# Reshaping a nanobody's grip on a Fic-like C-terminal domain

The target is the bacterial filamentation induced by cAMP protein Fic-like C-terminal domain-containing protein.

Target sequence: MNTGQVTGEIKKLVQVCISELSRKELQSKLKLKHRDNFTDKYLKPALEAGFIEMTIPEKPRSSKQKYRLTIKGKSILEVIVYNKFMKEVVK

Starting nanobody, the first parent, numbered sequentially along the chain: QVQLVESGGGLVQAGGSLRLSCAASGRTISDYGMGWFRQAPGKERESVAAIYSYGGGTHYADSVKGRFTISRDNSKNTVYLQMNSLKPEDTAVYYCAAWTLSEDDPDGVESYWGQGTQVTVSS

The two are predicted to dock like this:
């Protein structure tokens, strides 16, 4: 699909990032208990690859910080959803 | 939750045109993938065209490229299929479909189908 590596972790993160959500909300939706694992395997890679972005990038540590899908993230999400749908259609 | 109703089918001579409409109700479809599928008697249902919610991306079956155009009007909660240069091989029941991620299962897909509209192309 694209030139970058899209890990299973990034795919799962984009599927739960359905609005502007905090780190805790995203971690909770992924049912992950360990913050360092979530940050290192999900959040940072998705930010670096440009699939999600901060809503307050000038204050990275803000207690009000939230994350949302970029256009790149939305595009990947739509492909993921379409592929899942087509698997349901094709037995 | 979402009801899809197709319209615009009918009998048309080869070379003619038809425009199918799929009106959605129950929920706004602005963030749903939408598409048209068709099934001729004795054949498997096949994808005809799909349109994504963002960026206006589309996909077409090779057999309809250049002849069919899918579009959506989110303000009317409706998706369209403009069918030009129709051939007898296009004869089928055409189904509208909508899909999105499941709210309760991030690995799941919610999908909805219309009842279908018959398109018959005579030679």
């Amino acid at each position: 699909m694209n030139t970058g590596q899209v890990t299973g972790e990034i795919k799962k993160l984009v599927q739960v990032c359905i609005s502007e959500l905090s780190r805790k909300e995203l971690q909770s939706k992924l049912k992950l208990k360990h913050r360092d694992n979530f940050t290192d395997k999900y959040l940072k890679p998705a930010l670096e690859a440009g699939f999600i972005e901060m809503t307050i990038p000038e204050k990275p540590r803000s207690s009000k910080q939230k994350y949302r899908l970029t256009i790149k993230g939305k595009s990947i999400l739509e492909v993921i959803v379409y592929n899942k749908f087509m698997k349901e259609v094709v037995k | 939750q979402v009801q899809l109703v197709e319209s615009g089918g009918g009998l048309v001579q080869a070379g003619g045109s038809l425009r199918l409409s799929c009106a959605a109700s129950g929920r706004t479809i602005s963030d749903y993938g939408m598409g048209w599928f068709r099934q001729a008697p004795g054949k498997e249902r096949e994808s005809v065209a799909a349109i994504y919610s963002y960026g206006g991306g589309t996909h077409y079956a090779d057999s309809v490229k250049g002849r069919f155009t899918i579009s959506r009007d989110n303000s009317k909660n409706t998706v369209y299929l403009q069918m030009n240069s129709l051939k007898p091989e296009d004869t089928a029941v055409y189904y509208c479909a909508a899909w999105t991620l499941s709210e309760d299962d991030p690995d799941g897909v919610e999908s909805y189908w219309g009842q279908g509209t018959q398109v018959t192309v005579s030679s």

The structures and binding effects described here are computed, not measured, so experiments could turn out differently.

## The CDR2 tip and the CDR3 loop

The first design carries two mutations: leucine in place of Gly55, in CDR2, and arginine in place of Glu103, in CDR3. Neither original residue has a steady contact with the target. Together they are predicted to improve binding. Leu55 packs on the target's Ile71 and Ser75, and its backbone hydrogen-bonds to the target's Glu78, while Arg103 still has no steady contact. Leucine probably helps by offering hydrophobic surface that glycine lacks, though the two mutations are not tested apart. Both carry forward into the new parent.

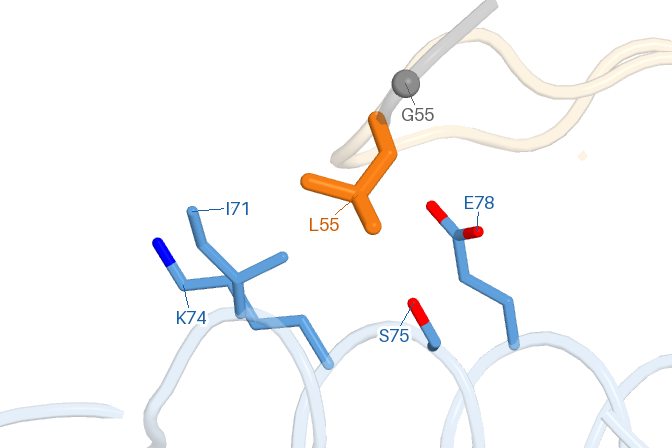
Leucine in place of Gly55, near the target's Ile71, Lys74, Ser75 and Glu78; the old side chain is gray, the new one orange and the target's residues blue. The close-ups each come from a single predicted structure, whose polar contacts are dashed; the text goes by what most predictions agree on, which may be fewer bonds.

The next design changes four CDR3 residues: phenylalanine in place of Leu101, valine in place of Pro106, glutamate in place of Asp107 and threonine in place of Ser111. In the parent, Leu101 packs on the target's Gln15 and Val81, Pro106 lightly touches Gln15 and Lys84, Asp107 forms a salt bridge with Lys84, and Ser111 packs on Phe85. This combination is predicted to impair binding. Glu107 keeps the salt bridge and Thr111 keeps Phe85, but Phe101 shifts to Leu77, and the binder's Ala97 loses its packing on Phe85. The bulkier ring at 101 may not fit where leucine does. The parent is unchanged.

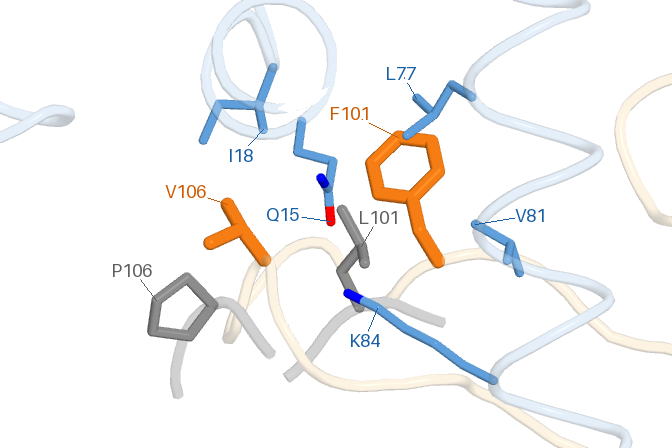
Phenylalanine in place of Leu101 and valine in place of Pro106, with the target's Gln15, Ile18, Leu77, Val81 and Lys84.

Now come lysine in place of Tyr52, isoleucine in place of Leu55, lysine in place of Trp99 and phenylalanine in place of Val109. Tyr52, in CDR2, packs on the target's Glu78 and Tyr82; Leu55 sits against Ile71 and Ser75; Trp99, in CDR3, covers Val81, Tyr82 and Phe85; and Val109 packs on Lys84 and Phe85. Binding is predicted to be strongly impaired, and the model no longer places the binder with confidence, so no new contacts can be read. One plausible cause is the charge of Lys99, which replaces an aromatic residue in a largely hydrophobic patch. The parent stays as it was.

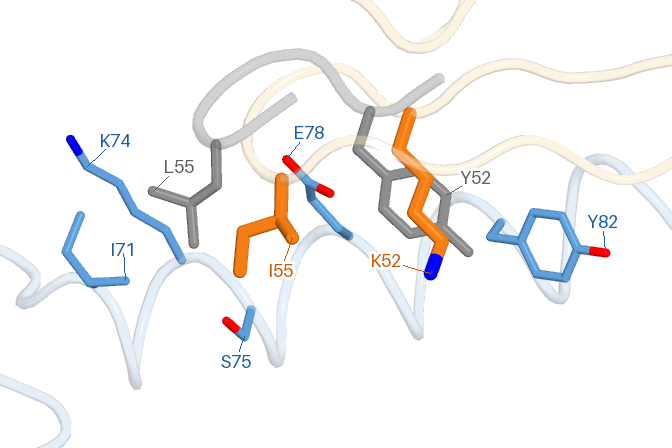
Isoleucine in place of Leu55 and lysine in place of Tyr52, with the target's Ile71, Lys74, Ser75, Glu78 and Tyr82.

Two mutations follow: isoleucine in place of Ser53, which only grazes the target's Glu78, and glutamate in place of Ala97, a CDR3 residue that packs on the target's Phe85. The pair is predicted to impair binding strongly. Again the model gives no dependable placement, so the cause cannot be seen directly. Putting a charged side chain against Phe85 is a likely problem, but the mutations are not separated. Neither is kept.

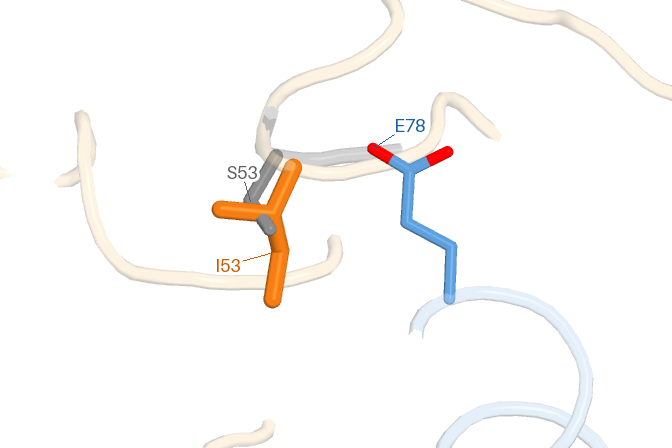
Isoleucine in place of Ser53, laid onto the earlier design's pose beside the target's Glu78.

## Positions 57 and 109

This design places serine at Gly57, in CDR2, and isoleucine at Val109, in CDR3. Gly57 has no steady contact, while Val109 packs on the target's Lys84 and Phe85. Binding is predicted to improve. Ser57 hydrogen-bonds to the target's Glu78, and Ile109 holds Phe85 while reaching Val81 and Glu88. The likely reasons are a polar side chain where there was none and a slightly larger hydrophobic one at 109, with the shares unknown. Both mutations join the parent.

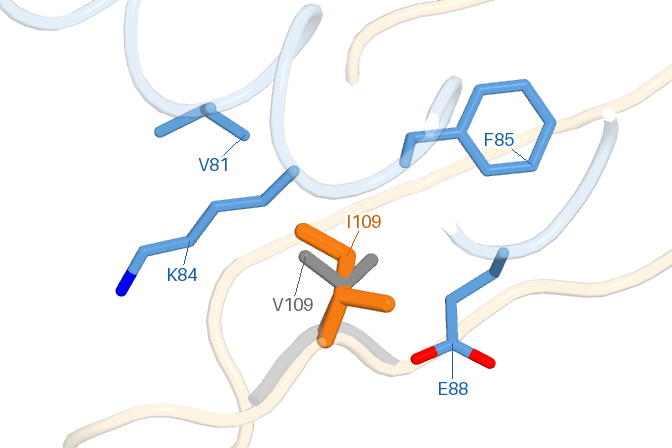
Isoleucine in place of Val109, with the target's Val81, Lys84, Phe85 and Glu88.

Both of those positions change again, with threonine in place of Ser57 and threonine in place of Ile109, alongside isoleucine in place of Leu55 and glycine in place of Ala97. In this parent Leu55 packs on the target's Ile71, Lys74, Ser75 and Glu78, and its backbone bonds to Glu78; Ala97 packs on Phe85. The prediction is a strong loss of binding. Ile55 retains only Ser75, Thr57 and Gly97 have no steady contact, and Thr109 packs on Lys84 and Phe85 but no longer on Val81 or Glu88. Reduced hydrophobic surface in CDR3 may contribute. The parent remains in place.

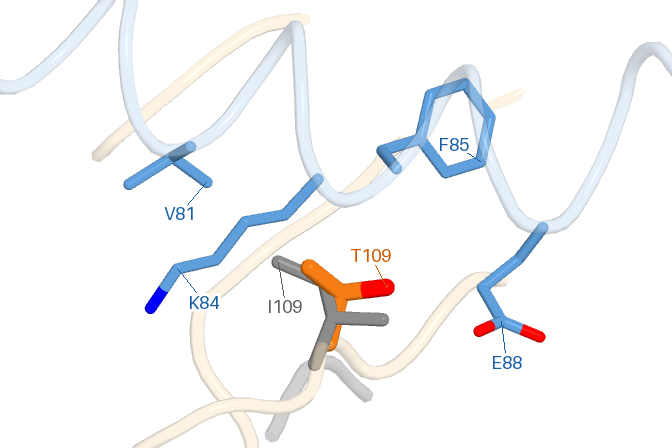
Threonine in place of Ile109, with the target's Val81, Lys84, Phe85 and Glu88.

## CDR2 around the target's Glu78

Larger side chains come next: tryptophan in place of Leu55, arginine in place of Gly56 and tyrosine in place of Ser111, together with glycine in place of Pro106. Gly56 contributes a backbone hydrogen bond to the target's Glu78, Ser111 packs on Phe85, and Pro106 makes only marginal contact. The set is predicted to impair binding. Tyr111 does gain Glu88 and Val89, but Trp55 touches only Ser75, Arg56 has no steady contact, and Ser57 loses its bond to Glu78. Tryptophan may simply be too large for leucine's place. These mutations are dropped.

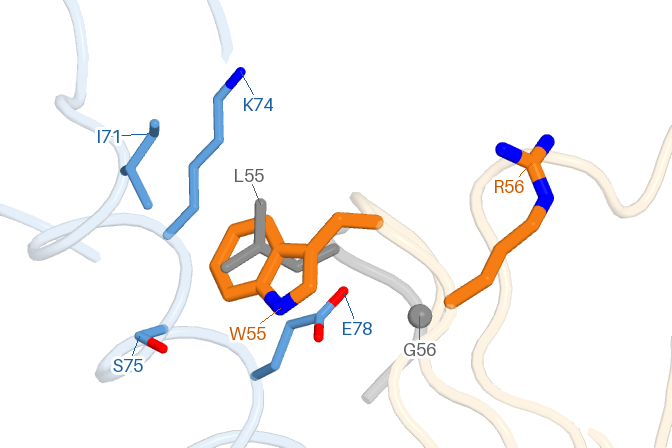
Tryptophan in place of Leu55 and arginine in place of Gly56, with the target's Ile71, Lys74, Ser75 and Glu78.

Another design combines leucine in place of Tyr52, aspartate in place of Leu55, threonine in place of Ser57 and serine in place of Asp107. Tyr52 now packs on the target's Glu78, Val79 and Tyr82, whereas Asp107 only brushes Lys84. Predicted binding is impaired. Leu52 keeps Glu78 and Tyr82, Thr57 has no steady contact, and Ser107 is as marginal as its predecessor. Asp55 brings a negative charge close to Glu78, also negative, so repulsion is a reasonable inference even though the backbones of Ser53 and Tyr54 gain bonds there. The parent holds.

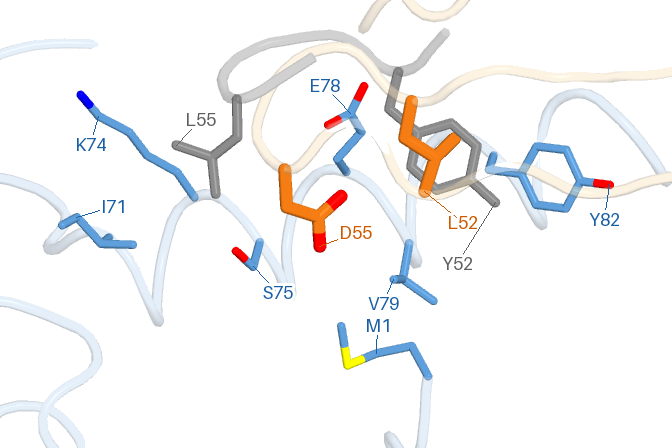
Leucine in place of Tyr52 and aspartate in place of Leu55, with the target's Met1, Ile71, Lys74, Ser75, Glu78, Val79 and Tyr82.

Proline in place of Ala50, in CDR2, is paired with phenylalanine in place of Thr100, in CDR3. Ala50 packs on the target's Tyr82, and Thr100 has a faint contact with Val81. The two are predicted to impair binding, yet each new residue touches what the old one did. Elsewhere, Leu55 loses Lys74 and Glu78, and Tyr54 loses Leu77, while the backbones of Ser53 and Tyr54 gain bonds to Glu78. These mixed changes do not clearly explain the result. Neither mutation is carried on.

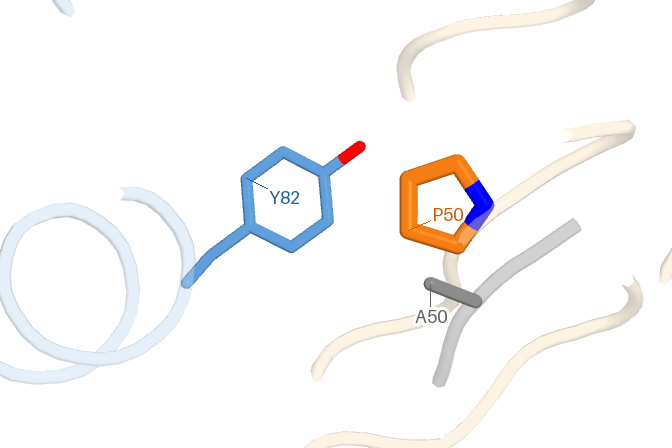
Proline in place of Ala50, beside the target's Tyr82.

Four CDR2 mutations are grouped here: arginine in place of Tyr52, phenylalanine in place of Tyr54, asparagine in place of Leu55 and threonine in place of Ser57. Tyr54 packs on the target's Lys74, Leu77 and Glu78. The design is predicted to impair binding. Phe54 still packs well, on Ile71, Lys74, Ser75 and Glu78, but Arg52 keeps only Glu78, and Asn55 and Thr57 have no steady contact. The loss of leucine's hydrophobic surface at 55 is a likely factor. The parent is retained.

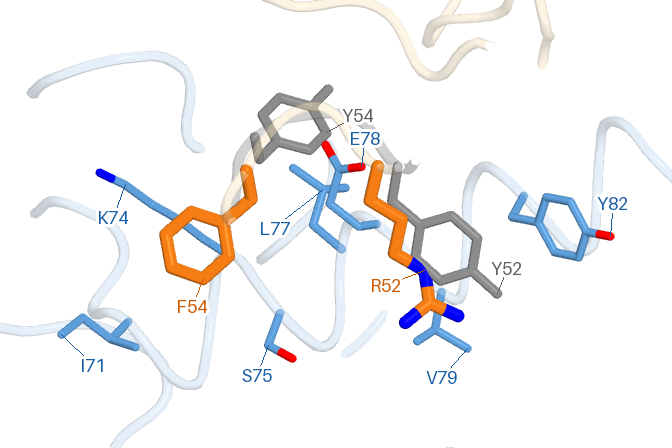
Phenylalanine in place of Tyr54 and arginine in place of Tyr52, with the target's Ile71, Lys74, Ser75, Leu77, Glu78, Val79 and Tyr82.

A smaller pair puts glycine in place of Tyr52 and arginine in place of Ser57, giving up an aromatic side chain at one position and adding a positive charge at the other. Binding is predicted to stay about the same. Gly52 hardly meets Glu78, but Arg57 packs on that residue and hydrogen-bonds to Ser75, and the binder's His59 now packs on the target's Tyr82. Attraction between Arg57 and the negative Glu78 may help offset what Tyr52 gave up. With no predicted gain, the parent does not change.

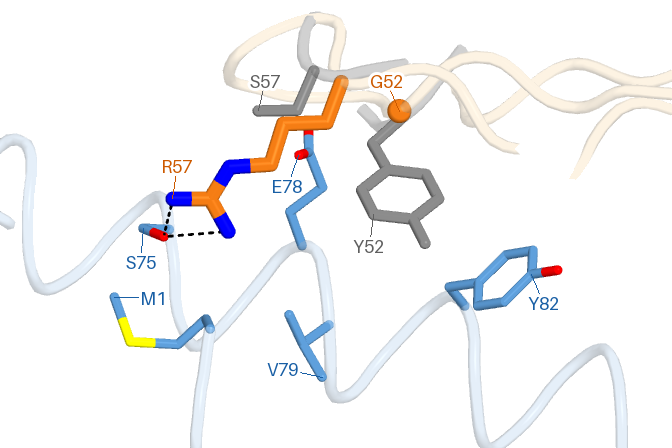
Arginine in place of Ser57 and glycine in place of Tyr52, with the target's Met1, Ser75, Glu78, Val79 and Tyr82.

## CDR3 beside Gln15 and Phe85

Attention returns to CDR3 with valine in place of Leu101, which packs on the target's Gln15 and Val81, and tryptophan in place of Pro106, which has only light contact with Gln15 and Lys84. The prediction is impaired binding. Trp106 packs on Lys12, Gln15 and Val16, and Asp107 forms a salt bridge with Lys84, yet Val101 only skims Val81. Valine's shorter side chain may cost more than the new contacts return. Both mutations are left behind.

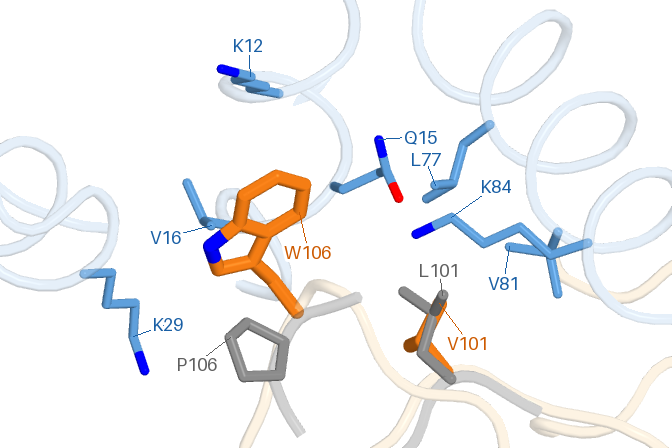
Tryptophan in place of Pro106 and valine in place of Leu101, with the target's Lys12, Gln15, Val16, Lys29, Leu77, Val81 and Lys84.

Next, glycine replaces Ser57, removing the side chain that bonds to the target's Glu78, and tyrosine replaces Ile109, which packs on Val81, Phe85 and Glu88. Binding is predicted to be strongly impaired. Gly57 has no steady contact; Tyr109 packs on Lys84, Phe85 and Glu88 but not Val81. Leu55 also loses its backbone bond to Glu78. Glycine's lack of a polar side chain is a likely part of the problem, though the contacts do not account for so large a drop. The parent stands.

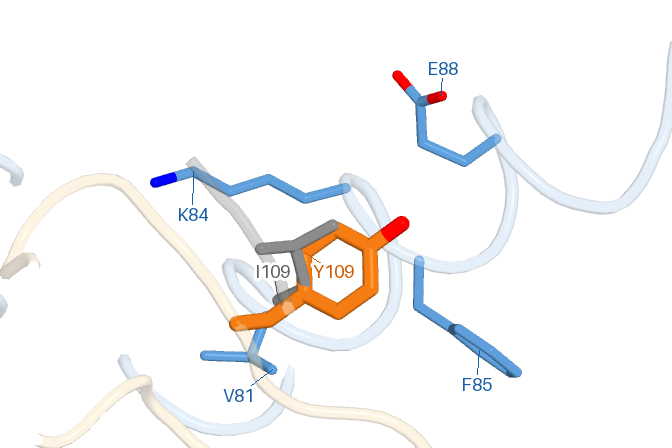
Tyrosine in place of Ile109, with the target's Val81, Lys84, Phe85 and Glu88.

## CDR2 and its aromatic neighbors

Isoleucine goes in at three positions, replacing Tyr52, Leu55 and Thr100, and aspartate replaces Ser57. The design is predicted to impair binding. Ile52 keeps the target's Glu78 and Tyr82 but not Val79; Ile55 keeps Lys74 and Glu78 but not Ile71 or Ser75; Ile100 has no steady contact. Asp57 swaps a hydrogen bond for a negative charge near Glu78, and repulsion there probably hurts. None of the four is adopted.

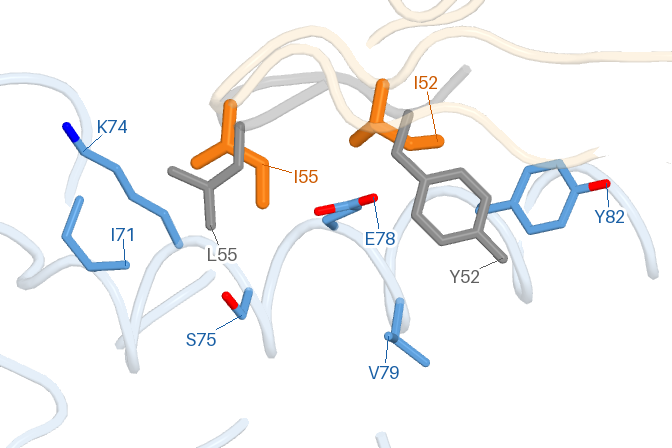
Isoleucine in place of Leu55 and of Tyr52, with the target's Ile71, Lys74, Ser75, Glu78, Val79 and Tyr82.

Glycine in place of Tyr52 appears again, this time with threonine in place of Ser57. Little change in binding is predicted. Thr57 hydrogen-bonds to the target's Glu78, through its backbone as well, and His59 packs on Tyr82, while Leu55 loses Glu78 and Ala97 loses Phe85. Threonine shares serine's hydroxyl group, which may be why the bond can persist. The parent is still the same.

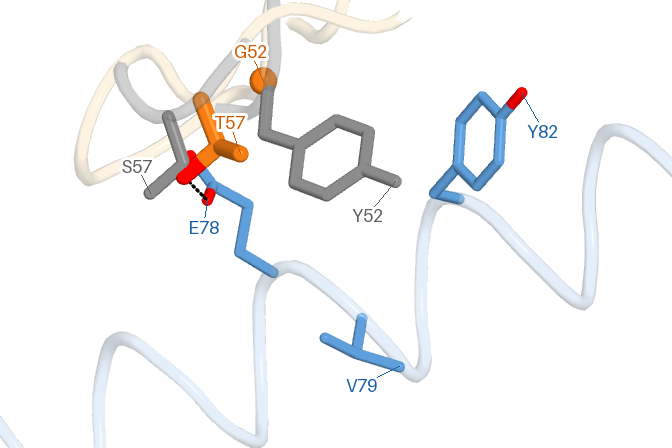
Glycine in place of Tyr52 and threonine in place of Ser57, with the target's Glu78, Val79 and Tyr82.

The same glycine in place of Tyr52 now comes with alanine in place of Ser53, tryptophan in place of His59 and phenylalanine in place of Trp99. Ser53 and His59 have only slight contacts, with the target's Glu78 and Tyr82 respectively, while Trp99 packs on Val81, Tyr82 and Phe85. This group is predicted to improve binding. Trp59 packs on Glu78, Val79 and Tyr82, the three residues Tyr52 covered, and Phe99 keeps all of Trp99's contacts. The backbones of Ala53, Tyr54 and Ser57 also bond to Glu78. Aromatic surface at 59 probably makes up for its loss at 52, though credit cannot be divided. All four mutations enter the parent.

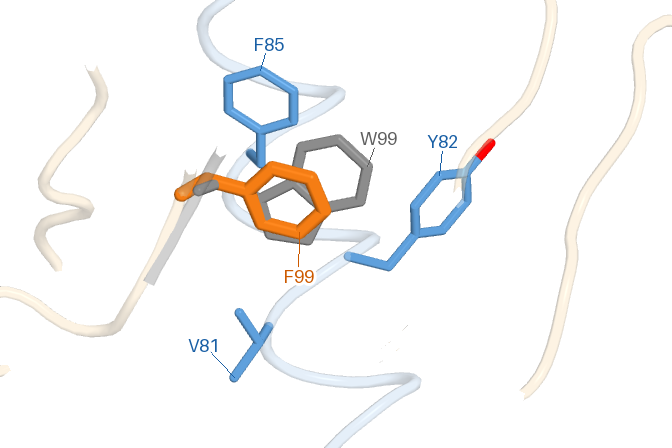
Phenylalanine in place of Trp99, with the target's Val81, Tyr82 and Phe85.

From this parent, one design introduces glutamine in place of Tyr54, lysine in place of Leu55, arginine in place of Ser57 and valine in place of Trp59. The four original residues surround the target's Glu78, with Tyr54 and Leu55 also reaching Lys74. Binding is predicted to be strongly impaired, with no reliable placement of the binder. Losing so much aromatic and hydrophobic surface at once is a likely reason. The mutations are discarded.

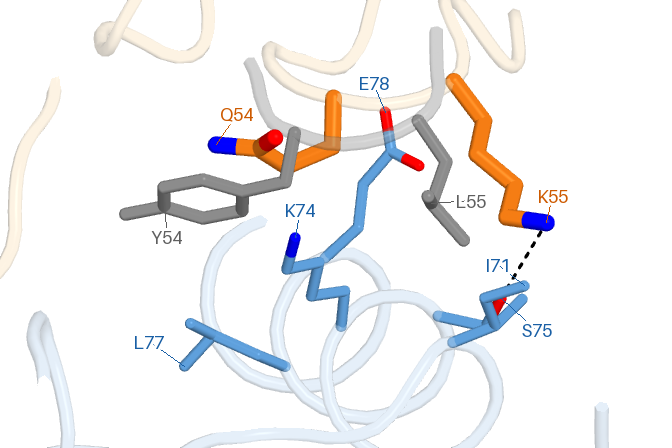
Lysine in place of Leu55 and glutamine in place of Tyr54, with the target's Ile71, Lys74, Ser75, Leu77 and Glu78.

Glycine in place of Leu55 and histidine in place of Trp59 make the next pair, restoring the starting residue at each position. They are predicted to impair binding. Gly55 keeps the backbone bond to the target's Glu78 but none of leucine's packing, and His59 packs only on Tyr82. Less nonpolar surface at both positions fits the result. The parent is kept.

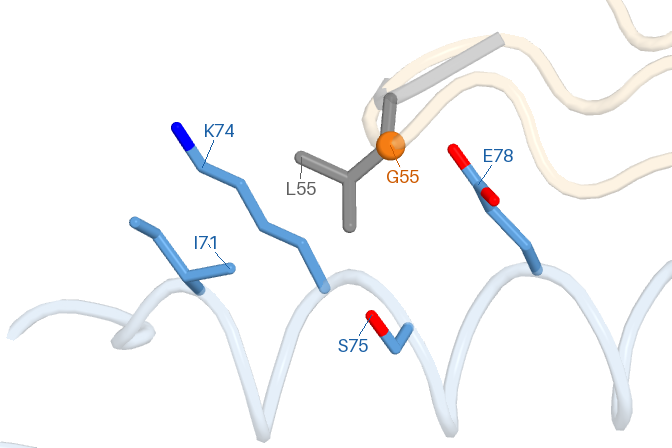
Glycine in place of Leu55, with the target's Ile71, Lys74, Ser75 and Glu78.

The last design has serine in place of Gly52 and threonine in place of Ser57. Gly52 barely reaches the target's Glu78, whereas Ser57 bonds to it through its backbone and a further hydrogen bond. Predicted binding is about unchanged. Ser52 packs on and hydrogen-bonds to Glu78, but Ala53 loses its backbone bond and Tyr54 loses Lys74 and Leu77. Gains and losses plausibly cancel. The parent is not replaced.

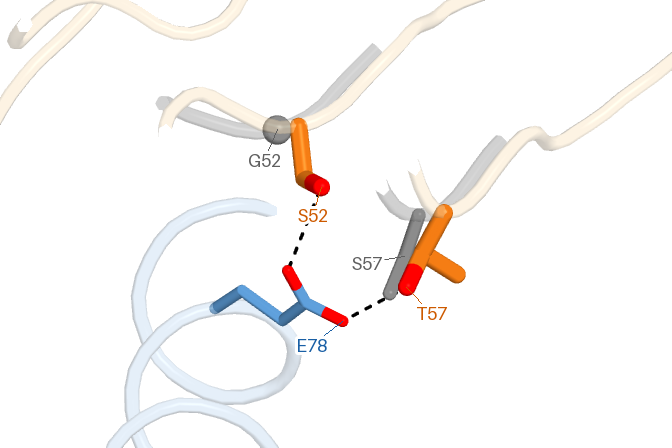
Threonine in place of Ser57 and serine in place of Gly52, beside the target's Glu78.

## The whole interface

The overall best is therefore the parent that gained Gly52, Ala53, Trp59 and Phe99, on top of Leu55, Arg103, Ser57 and Ile109. It is predicted to bind far better than the starting nanobody.

Final sequence: QVQLVESGGGLVQAGGSLRLSCAASGRTISDYGMGWFRQAPGKERESVAAIGAYLGSTWYADSVKGRFTISRDNSKNTVYLQMNSLKPEDTAVYYCAAFTLSRDDPDGIESYWGQGTQVTVSS

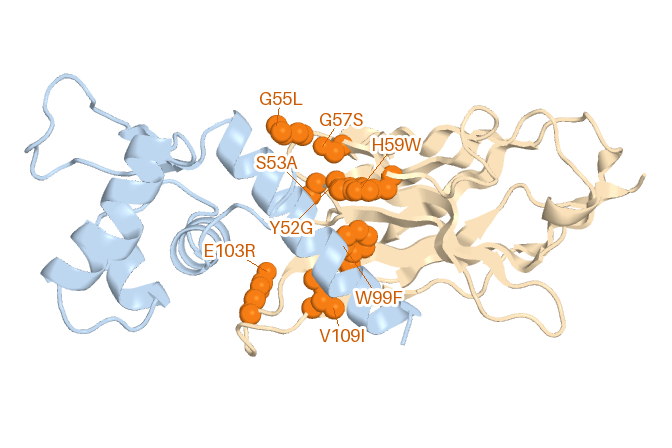
The whole final complex, with the target pale blue, the binder pale orange and the side chains that differ from the start shown as orange spheres.

## What this target wants from a binder

The predictions favor a CDR2 that gathers around the target's Glu78. In the best design, the backbones of residues 53 to 57 all bond to it. Position 55 favors leucine, which also packs on Ile71, Lys74 and Ser75; every design that replaces it is predicted to be worse, though always with other mutations present. Position 57 suits a small hydroxyl side chain: serine is the safest choice, and threonine or arginine is neutral in some combinations. Negative charge at 55 or 57 is best avoided this close to Glu78.

An aromatic side chain is favored at 59, where tryptophan covers Val79 and Tyr82. With it in place, position 52 can be glycine or serine. In CDR3, an aromatic residue at 99 suits the patch formed by Val81, Tyr82 and Phe85, and lysine there looks risky. Leucine at 101 and isoleucine at 109 are the best-supported hydrophobic choices, and a small alanine at 97 seems preferable to glutamate. Since most mutations were tried in groups, these are preferences to test, not settled rules.